The target was a DUF86 domain-containing protein from Campylobacterales, possibly a single domain of it.

Target sequence: MSNIQLHLEALIECIDKIEKYSKDFLSADEFYHDSKSFDASMMQFVVIGETISRLDDDFKNQQSQIPWQKIKDFRNIIAHDYFGIDPEEIWDIIQGKLIPLKKEILKILHVQKV

Starting antibody Fv, with heavy (HC) and light (LC) chains each numbered sequentially: VH: EVQLVESGGGLVKPGGSLKLSCTASGFTFRLKPMSWVRQTPEKRLEWVAFIDPGGSKIYYPDTVKGRFTISRDNAENTLYLQMSSLKSEDTAIYYCARGRFGVLAYWGLGTTLTVSS VL: DIQMTQSPSSLSASLGGRVTITCKASQDIEKFLAWYQHKPGKGPRLLIHYTSNLEPGIPSRFSGSGSGRDYSFSISNLEPEDVATYYCLQYYNLLSFGAGTKLELK

Folding the sequences together gives this model.
């Protein structure tokens, strides 16, 4: 099993955890005020950034459909100013960005398998 | 549409007081950190106050600390800046700004304070 | 306090040209640097956050780069609507703006 495959599977696991932690809420406000679910989800964003750092630059350059640098930048911003977090922007990312990201990662894993 | 509308500017003598207001619409005000920033006559931008969504974390630069008080009314979607012991150096256009992860993403049009004898 | 040194204080350039503005921080600000456009009678407009991330709706002819203490902002293919004053902002520790750069077209 390649290191690339292991890291991509770790990314999918993080996305799945965020989806699990957030699925029972109807709004950003509701999600933010459940501090256990919110903080657990934020930790997964940090792990995503760490995992992306372990992928080599040549691989990431070949997969330009994934905004690797923007994802890493987002983790750095969260880690720096946790109290300045915008819960509605977090919610919008969870609702609109994670499933498309997961689909792109799964496409890469399918090619690796074949 | 995000709108921030400042009001309450005017002419005040040195040593005087004035309260600025900023009415917010088009977003969930109680979830956003807010700041006041001023533009001096020399066209410099200076941050003057920050308040987090819940009102529990408040920051000022040393230049205004002890003279300016930021506050918010989340039920009325309104941000305030109470200014006292005003100096000629406080003459500026005062902007209300909505924070996003520490950066100031949306700004109002500003309200002018003139401190002059 | 983190001081930001912005250069130049003013620029004059031709339509379709390219300009570059720099900001130097008094300490490492770890890419927590934003760029604003300000026109008279309006509030400042956020163009770029975290050194190089364009805000939604900002054209790709605007760009930013840098690390550590040294940051750059460029506008290519200059258009008449780019006449404005541009400011950098560090938001690593509290908030500090550069002194501004006034851009004019020839």
């Amino acid at each position: 099993m390649s290191n690339i495959q292991l890291h991509l599977e770790a990314l999918i696991e993080c996305i799945d955890k965020i989806e699990k932690y957030s699925k029972d809420f109807l709004s950003a406000d509701e999600f933010y005020h459940d501090s256990k679910s919110f903080d657990a989800s934020m930790m997964q964003f940090v792990v995503i950034g760490e995992t992306i750092s372990r992928l080599d630059d040549d691989f990431k350059n070949q997969q330009s459909q994934i905004p690797w640098q923007k994802i890493k930048d987002f983790r750095n911003i969260i880690a720096h100013d946790y109290f300045g977090i915008d819960p509605e922007e977090i919610w919008d990312i969870i609702q609109g960005k994670l499933i498309p990201l997961k689909k792109e990662i799964l496409k890469i894993l399918h090619v690796q398998k074949v | 549409e995000v709108q921030l509308v400042e009001s309450g500017g005017g002419l005040v003598k040195p040593g005087g007081s004035l309260k600025l207001s900023c009415t917010a619409s088009g977003f969930t005000f109680r979830l956003k950190p807010m700041s006041w920033v001023r533009q001096t006559p020399e066209k410099r931008l200076e941050w003057v106050a920050f308040i987090d969504p819940g009102g529990s974390k408040i920051y000022y630069p040393d230049t205004v600390k002890g003279r300016f008080t930021i506050s918010r009314d989340n039920a009325e979607n309104t941000l305030y800046l109470q200014m006292s012991s005003l100096k000629s150096e406080d003459t500026a256009i005062y902007y209300c700004a909505r924070g996003r992860f520490g950066v100031l993403a949306y700004w109002g049009l500003g309200t002018t304070l003139t401190v002059s004898s | 306090d983190i001081q930001m040194t912005q250069s130049p204080s003013s620029l004059s350039a031709s339509l379709g040209g390219r300009v570059t503005i720099t900001c130097k921080a008094s300490q490492d600000i770890e890419k927590f640097l934003a760029w604003y456009q300000h026109k008279p009678g309006k509030g400042p407009r956020l163009l770029i956050h975290y050194t190089s991330n364009l805000e939604p709706g900002i054209p790709s002819r605007f760009s930013g780069s840098g690390s550590g203490r040294d940051y750059s902002f460029s506008i290519s293919n200059l258009e008449p609507e780019d006449v404005a004053t541009y400011y950098c902002l560090q938001y690593y520790n509290l908030l500090s703006f550069g002194a501004g750069t006034k851009l004019e077209l020839k």

All structures were computed, and every statement about binding is a prediction drawn from a modelled interface rather than a measurement.

The first candidate, LC Y50L, replaced a CDR-L2 tyrosine that packed against target Asp73 and Ile77 and hydrogen-bonded to Asn76. It was predicted to reduce binding relative to the starting design, which remained the incumbent. The complex could not be modelled with confidence. Leucine is hydrophobic but has neither a broad ring nor a hydroxyl, and probably suited this partly polar helical surface less well.

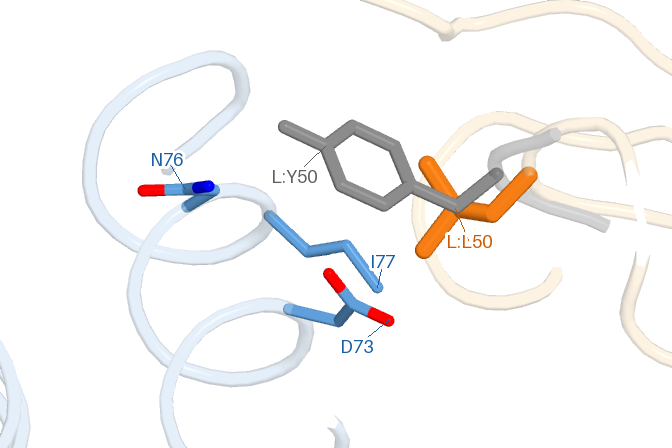
LC Y50L beside target Asp73, Asn76 and Ile77, with the old side chain in gray, the new one in orange and target residues in blue. Only one of the repeated predictions is pictured each time, with dashes for its possible hydrogen bonds; the text goes by what most predictions agree on, which may be fewer bonds.

HC R30K changed a CDR-H1 arginine that formed a salt bridge with target Asp29. The variant was predicted to bind about as well as the incumbent and was not adopted. Lysine made the same salt bridge, suggesting that either long, positively charged side chain could serve.

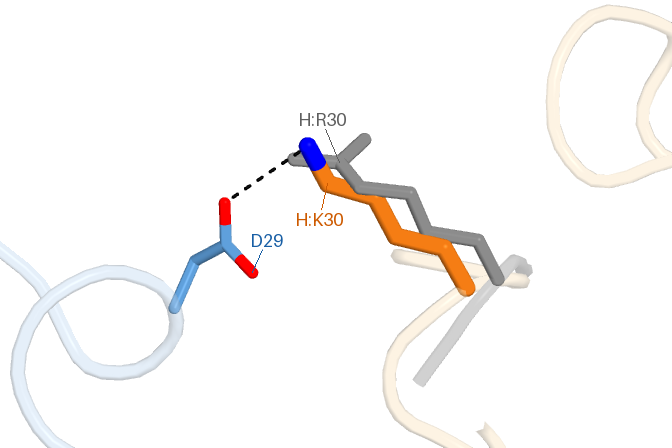
HC R30K beside target Asp29.

In CDR-L1, LC F32K replaced a phenylalanine resting on target Ile77 and His80. The edit was a predicted loss for binding and was discarded. No reliable pose emerged. A flexible, charged side chain was probably a poor substitute for a flat ring against these residues.

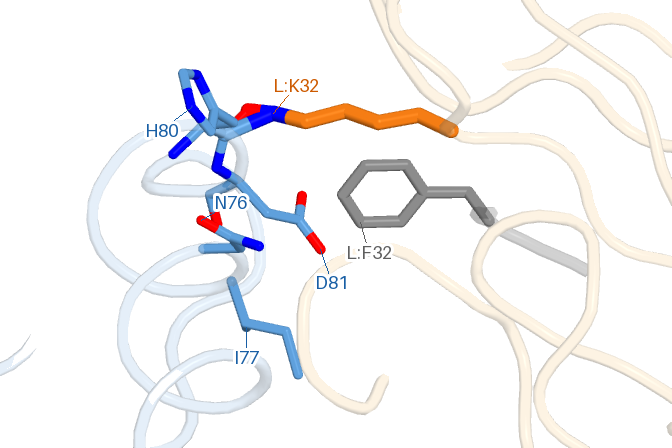
LC F32K with target Asn76, Ile77, His80 and Asp81.

LC F32L put leucine in place of the same ring over target Ile77 and His80. The prediction was again reduced binding, and the incumbent stood. The binding mode was uncertain here too. Since an uncharged replacement also fell short, the size or aromatic face of phenylalanine appeared to matter beyond its hydrophobicity.

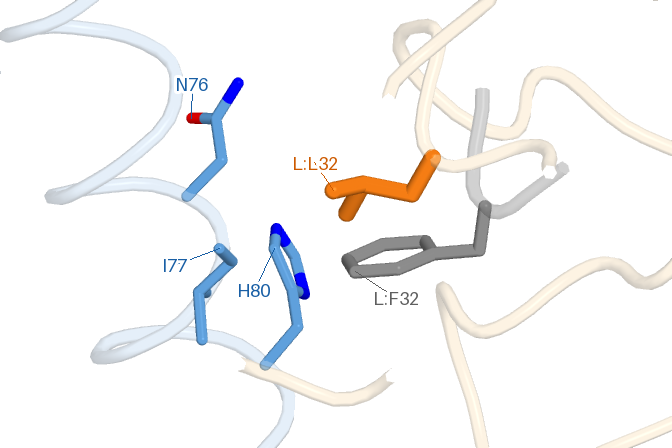
LC F32L with target Asn76, Ile77 and His80.

LC Y92E altered a CDR-L3 tyrosine that packed on target His80 and hydrogen-bonded to it through the binder's backbone. This variant was predicted to bind better and became the incumbent. Glutamate kept the backbone bond but gave up the packing. Elsewhere, HC Lys32, Phe50 and Tyr59 gained packing on target Glu88, Phe83 and Tyr82, respectively. HC Thr28 lost its hydrogen bond to target Glu88, and HC Leu31 and Lys57 stopped packing on target Glu88 and Phe83, respectively. The local contacts did not explain the gain, which may have reflected a shift in the whole pose.

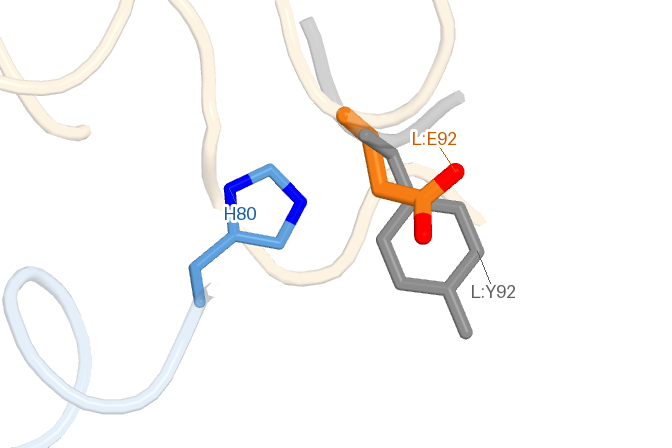
LC Y92E beside target His80.

The next candidate combined HC Y59M + LC E92L. HC Tyr59, in CDR-H2, had packed on target Tyr82 and hydrogen-bonded to its backbone, while LC Glu92 had made the backbone bond to target His80. The pair was a large predicted loss for binding and was dropped. No dependable structure resulted. Methionine could not reproduce the tyrosine's ring or hydroxyl, but the effects of the two edits could not be separated.

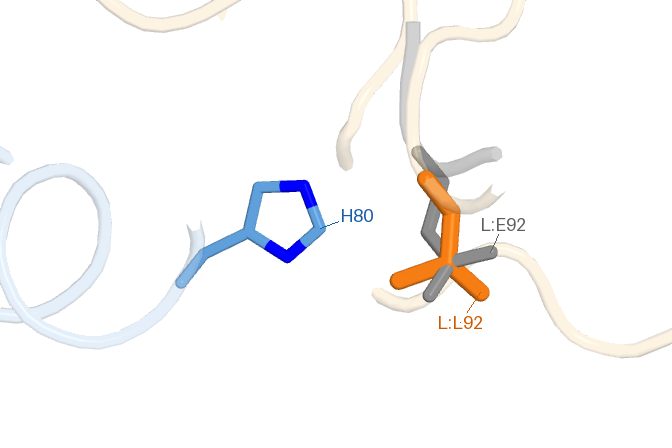
The LC E92L edit beside target His80.

HC P33N replaced a CDR-H1 proline that had no consistent contact with the target. It was predicted to enhance binding and joined LC Y92E in the incumbent. Asparagine formed a hydrogen bond to the backbone of target Phe83. HC Thr28 also regained its bond to target Glu88 and HC Phe101 gained packing on target Ile85, while LC Tyr50 lost packing on target Asn76. A small, neutral amide plausibly helped by engaging an exposed loop backbone, to which proline could donate no hydrogen bond.

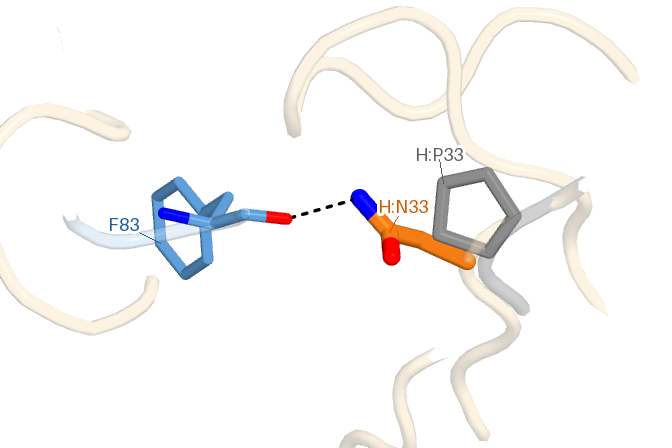
HC P33N beside target Phe83.

Nearby, HC L31T exchanged a leucine that packed against target Asp29. The variant was predicted to bind far worse and was set aside. Its placement on the target was uncertain. The shorter, more polar threonine may have lacked the necessary reach, although the leucine's modest contact hardly accounted for so large an effect.

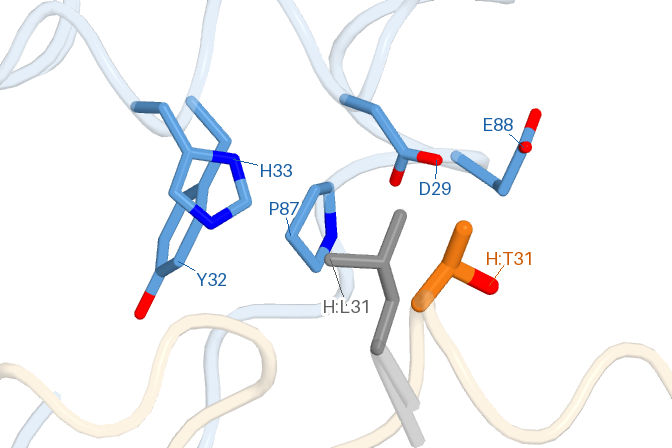
HC L31T with target Asp29, Tyr32, His33, Pro87 and Glu88.

HC N33D changed the asparagine bonded to the backbone of target Phe83. The edit was a large predicted loss for binding, so asparagine stayed. The model did not settle on a credible pose. Aspartate is nearly the same shape but lacks the amide hydrogen-bond donor, and its negative charge was probably unwelcome near a target loop that carries Asp81 and Asp86.

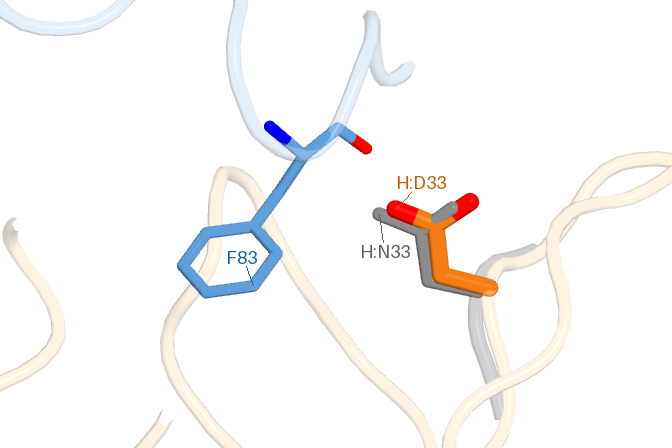
HC N33D, laid onto the earlier design's pose, beside target Phe83.

HC K57N + LC L95Y altered a CDR-H2 lysine that hydrogen-bonded to the backbone of target Asp81 and a CDR-L3 leucine that only grazed target Phe83. The prediction was reduced binding, and neither edit was kept. Neither new side chain contacted the target consistently. LC Tyr50 recovered packing on target Asn76, while HC Lys32 lost packing on target Glu88. Asparagine may have been too short to reach the loop backbone, though the LC edit could also have contributed.

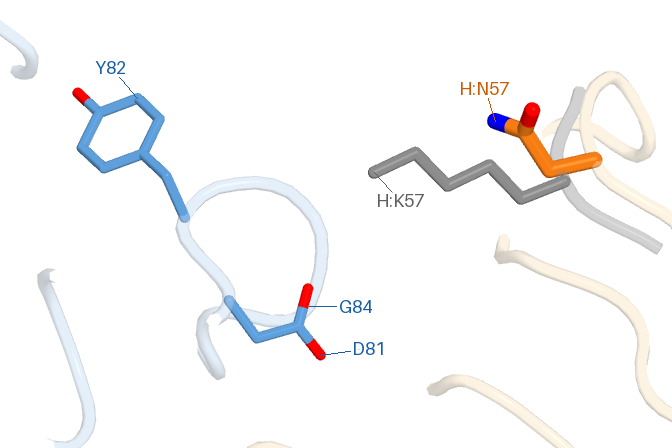
The HC K57N edit with target Asp81, Tyr82 and Gly84.

HC Y59T replaced the CDR-H2 tyrosine packed against target Tyr82. This candidate was predicted to bind worse and was not retained. Threonine made no lasting target contact. HC Arg98 gained a salt bridge to target Glu89, but HC Asn33 lost its bond to the target Phe83 backbone, and HC Phe101 and LC Leu94 lost packing on target Ile78 and Tyr82, respectively. The long aromatic side chain probably helped seat the target loop for neighbouring binder residues.

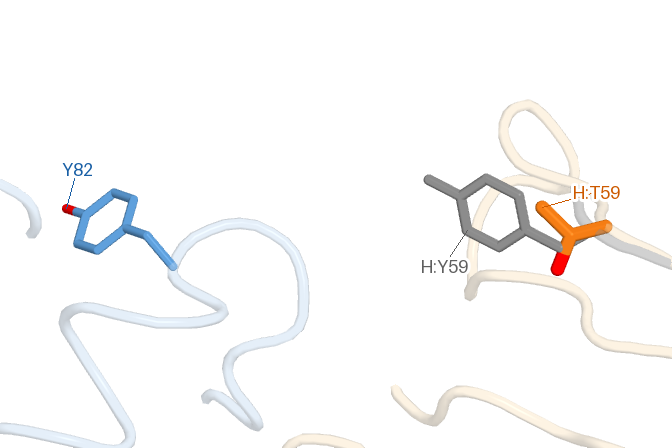
HC Y59T beside target Tyr82.

LC Y50H revisited the tyrosine that lay on target Asp73 and Ile77 and hydrogen-bonded to Asn76. It was a large predicted loss for binding, leaving the incumbent unchanged. No trustworthy pose was obtained. Histidine is aromatic and can form hydrogen bonds, but it is shorter and more polar. Together with the leucine result, this suggested that the site needed tyrosine's full length and packing surface.

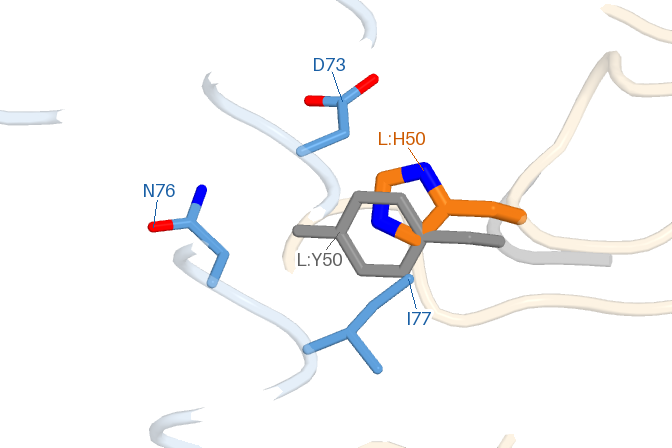
LC Y50H with target Asp73, Asn76 and Ile77.

In CDR-L3, LC L94R replaced a leucine packed on target Tyr82. The edit was predicted to reduce binding and was rejected. Arginine only brushed target Tyr82 and Phe83. It apparently gave up a compact hydrophobic contact without finding an acidic partner for its charge.

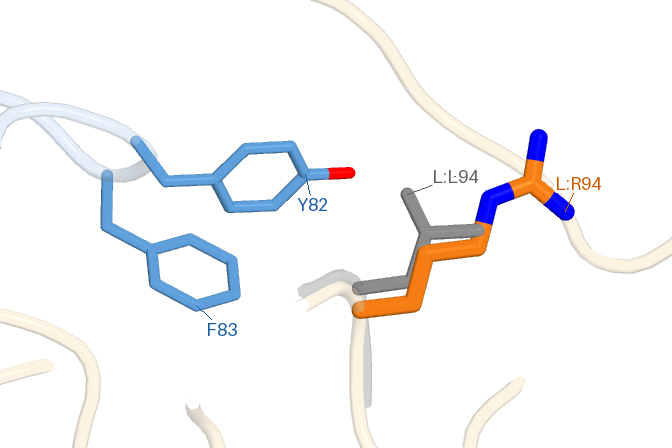
LC L94R with target Tyr82 and Phe83.

HC K57Y exchanged the lysine bonded to the backbone of target Asp81. The variant was predicted to bind far worse, and lysine was retained. The complex had no well-defined pose. A bulky, neutral ring probably could not present a donor to the loop backbone as the flexible, charged lysine did, a reading consistent with the earlier asparagine candidate.

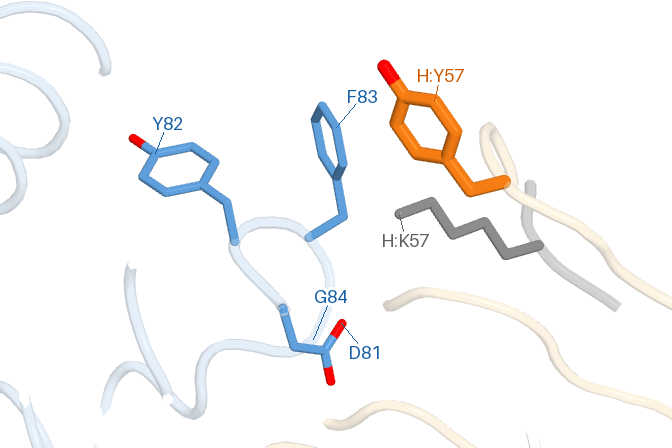
HC K57Y with target Asp81, Tyr82, Phe83 and Gly84.

HC R30K + LC E92Y changed the arginine salt-bridged to target Asp29 and the glutamate whose backbone bonded to target His80, returning the latter to its starting identity. The pair was a large predicted gain for binding and became the incumbent, with HC P33N still in place. Lysine kept the salt bridge, and tyrosine kept the backbone bond while restoring packing on His80. HC Leu31 gained packing on target Ala28, and HC Lys57 and Tyr59 gained hydrogen bonds to the target Tyr82 backbone. LC Leu94 lost its packing on that residue.

Neither edit could be credited alone. In the starting design, HC R30K had made no predicted difference and glutamate had outperformed tyrosine at LC position 92. Their effects therefore seemed to depend on context, possibly on each other or on HC Asn33.

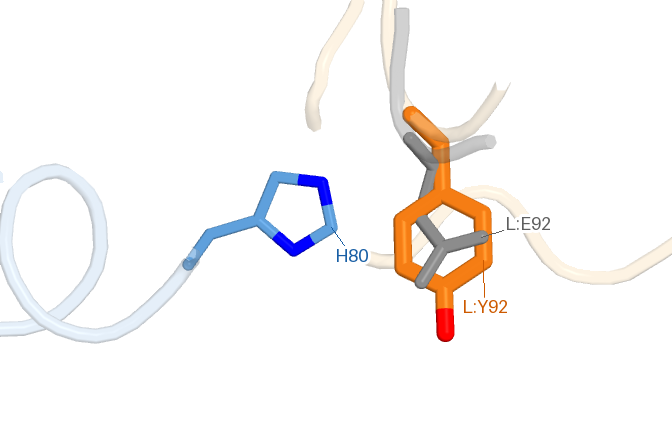
The LC E92Y edit beside target His80.

The next candidate carried HC F101R + LC Y91F. HC Phe101, in CDR-H3, had packed among target Phe74, Ile77, Ile78, Ile85, Asp86, Glu89 and Ile90, with its backbone hydrogen-bonded to Asp86. LC Tyr91, in CDR-L3, had only skimmed target His80 and Phe83. The prediction was greatly reduced binding, and both edits were discarded.

Arginine still packed on target Phe74, Ile77 and Glu89 and formed a salt bridge with Glu89, but lost the remaining contacts. LC Phe91 lightly touched target His80. New contacts from HC Lys57, HC Arg100 and LC His49 came with losses that included HC Phe50 packing on target Phe83 and the HC Lys57 bond to target Asp81. Placing a charge in a largely hydrophobic pocket was the likelier cause, although that edit was not tested alone.

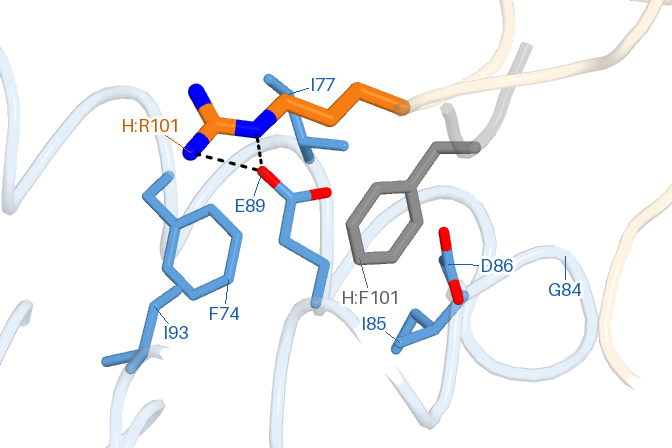
The HC F101R edit with target Phe74, Ile77, Gly84, Ile85, Asp86, Glu89 and Ile93.

HC G102P replaced the adjacent CDR-H3 glycine, which made only marginal contact with target Phe83. The variant was predicted to bind far worse and was not adopted. Proline packed on target Ile77, but HC Leu31 and Tyr59 lost packing on target Ala28 and Phe83, respectively, and HC Lys57 lost its bond to the target Tyr82 backbone. These scattered losses suggested that the rigid residue had altered the CDR-H3 conformation and shifted the binder.

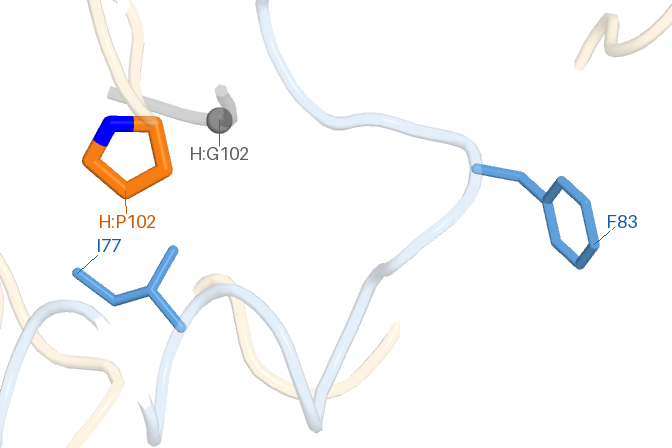
HC G102P with target Ile77 and Phe83.

The best design overall differed from the start by HC R30K + HC P33N, with the LC back at its original sequence. It was predicted to bind far better than the starting design, and its interface was modelled with confidence.

Final sequence: VH: EVQLVESGGGLVKPGGSLKLSCTASGFTFKLKNMSWVRQTPEKRLEWVAFIDPGGSKIYYPDTVKGRFTISRDNAENTLYLQMSSLKSEDTAIYYCARGRFGVLAYWGLGTTLTVSS VL: DIQMTQSPSSLSASLGGRVTITCKASQDIEKFLAWYQHKPGKGPRLLIHYTSNLEPGIPSRFSGSGSGRDYSFSISNLEPEDVATYYCLQYYNLLSFGAGTKLELK

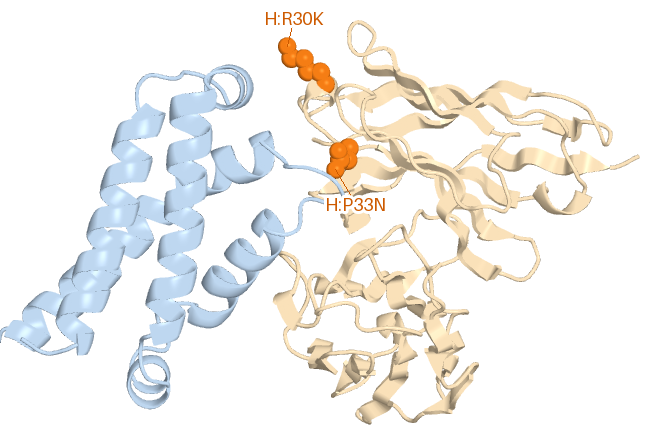
The final complex, with the target in pale blue, the binder in pale orange and side chains that differ from the start as orange spheres.

Overall, the predictions favored aromatic packing on the target's helices and on its loop from His80 to Asp86. HC Phe101 filled the pocket lined by target Phe74, Ile77, Ile78, Ile85 and Ile90, with a flexible glycine preferred beside it. LC Phe32 and Tyr50 covered the surface around target Asp73, Ile77 and His80, and HC Phe50 and Tyr59 met target Phe83 and Tyr82. LC position 92 bonded to target His80 through its backbone, with tyrosine or glutamate favored according to context.

The backbone of that target loop was best served by hydrogen-bond donors of suitable reach: asparagine at HC position 33, lysine at 57 and tyrosine at 59. The acidic target residues Asp29 and Asp86 paired with lysine or arginine at HC position 30 and lysine at HC position 32, respectively, with leucine favored between them. The predictions argued against shrinking the contacting aromatics or HC Leu31, putting positive charge on hydrophobic contacts, placing an acid at HC position 33 or a bulky ring at 57, and stiffening CDR-H3 with proline at 102.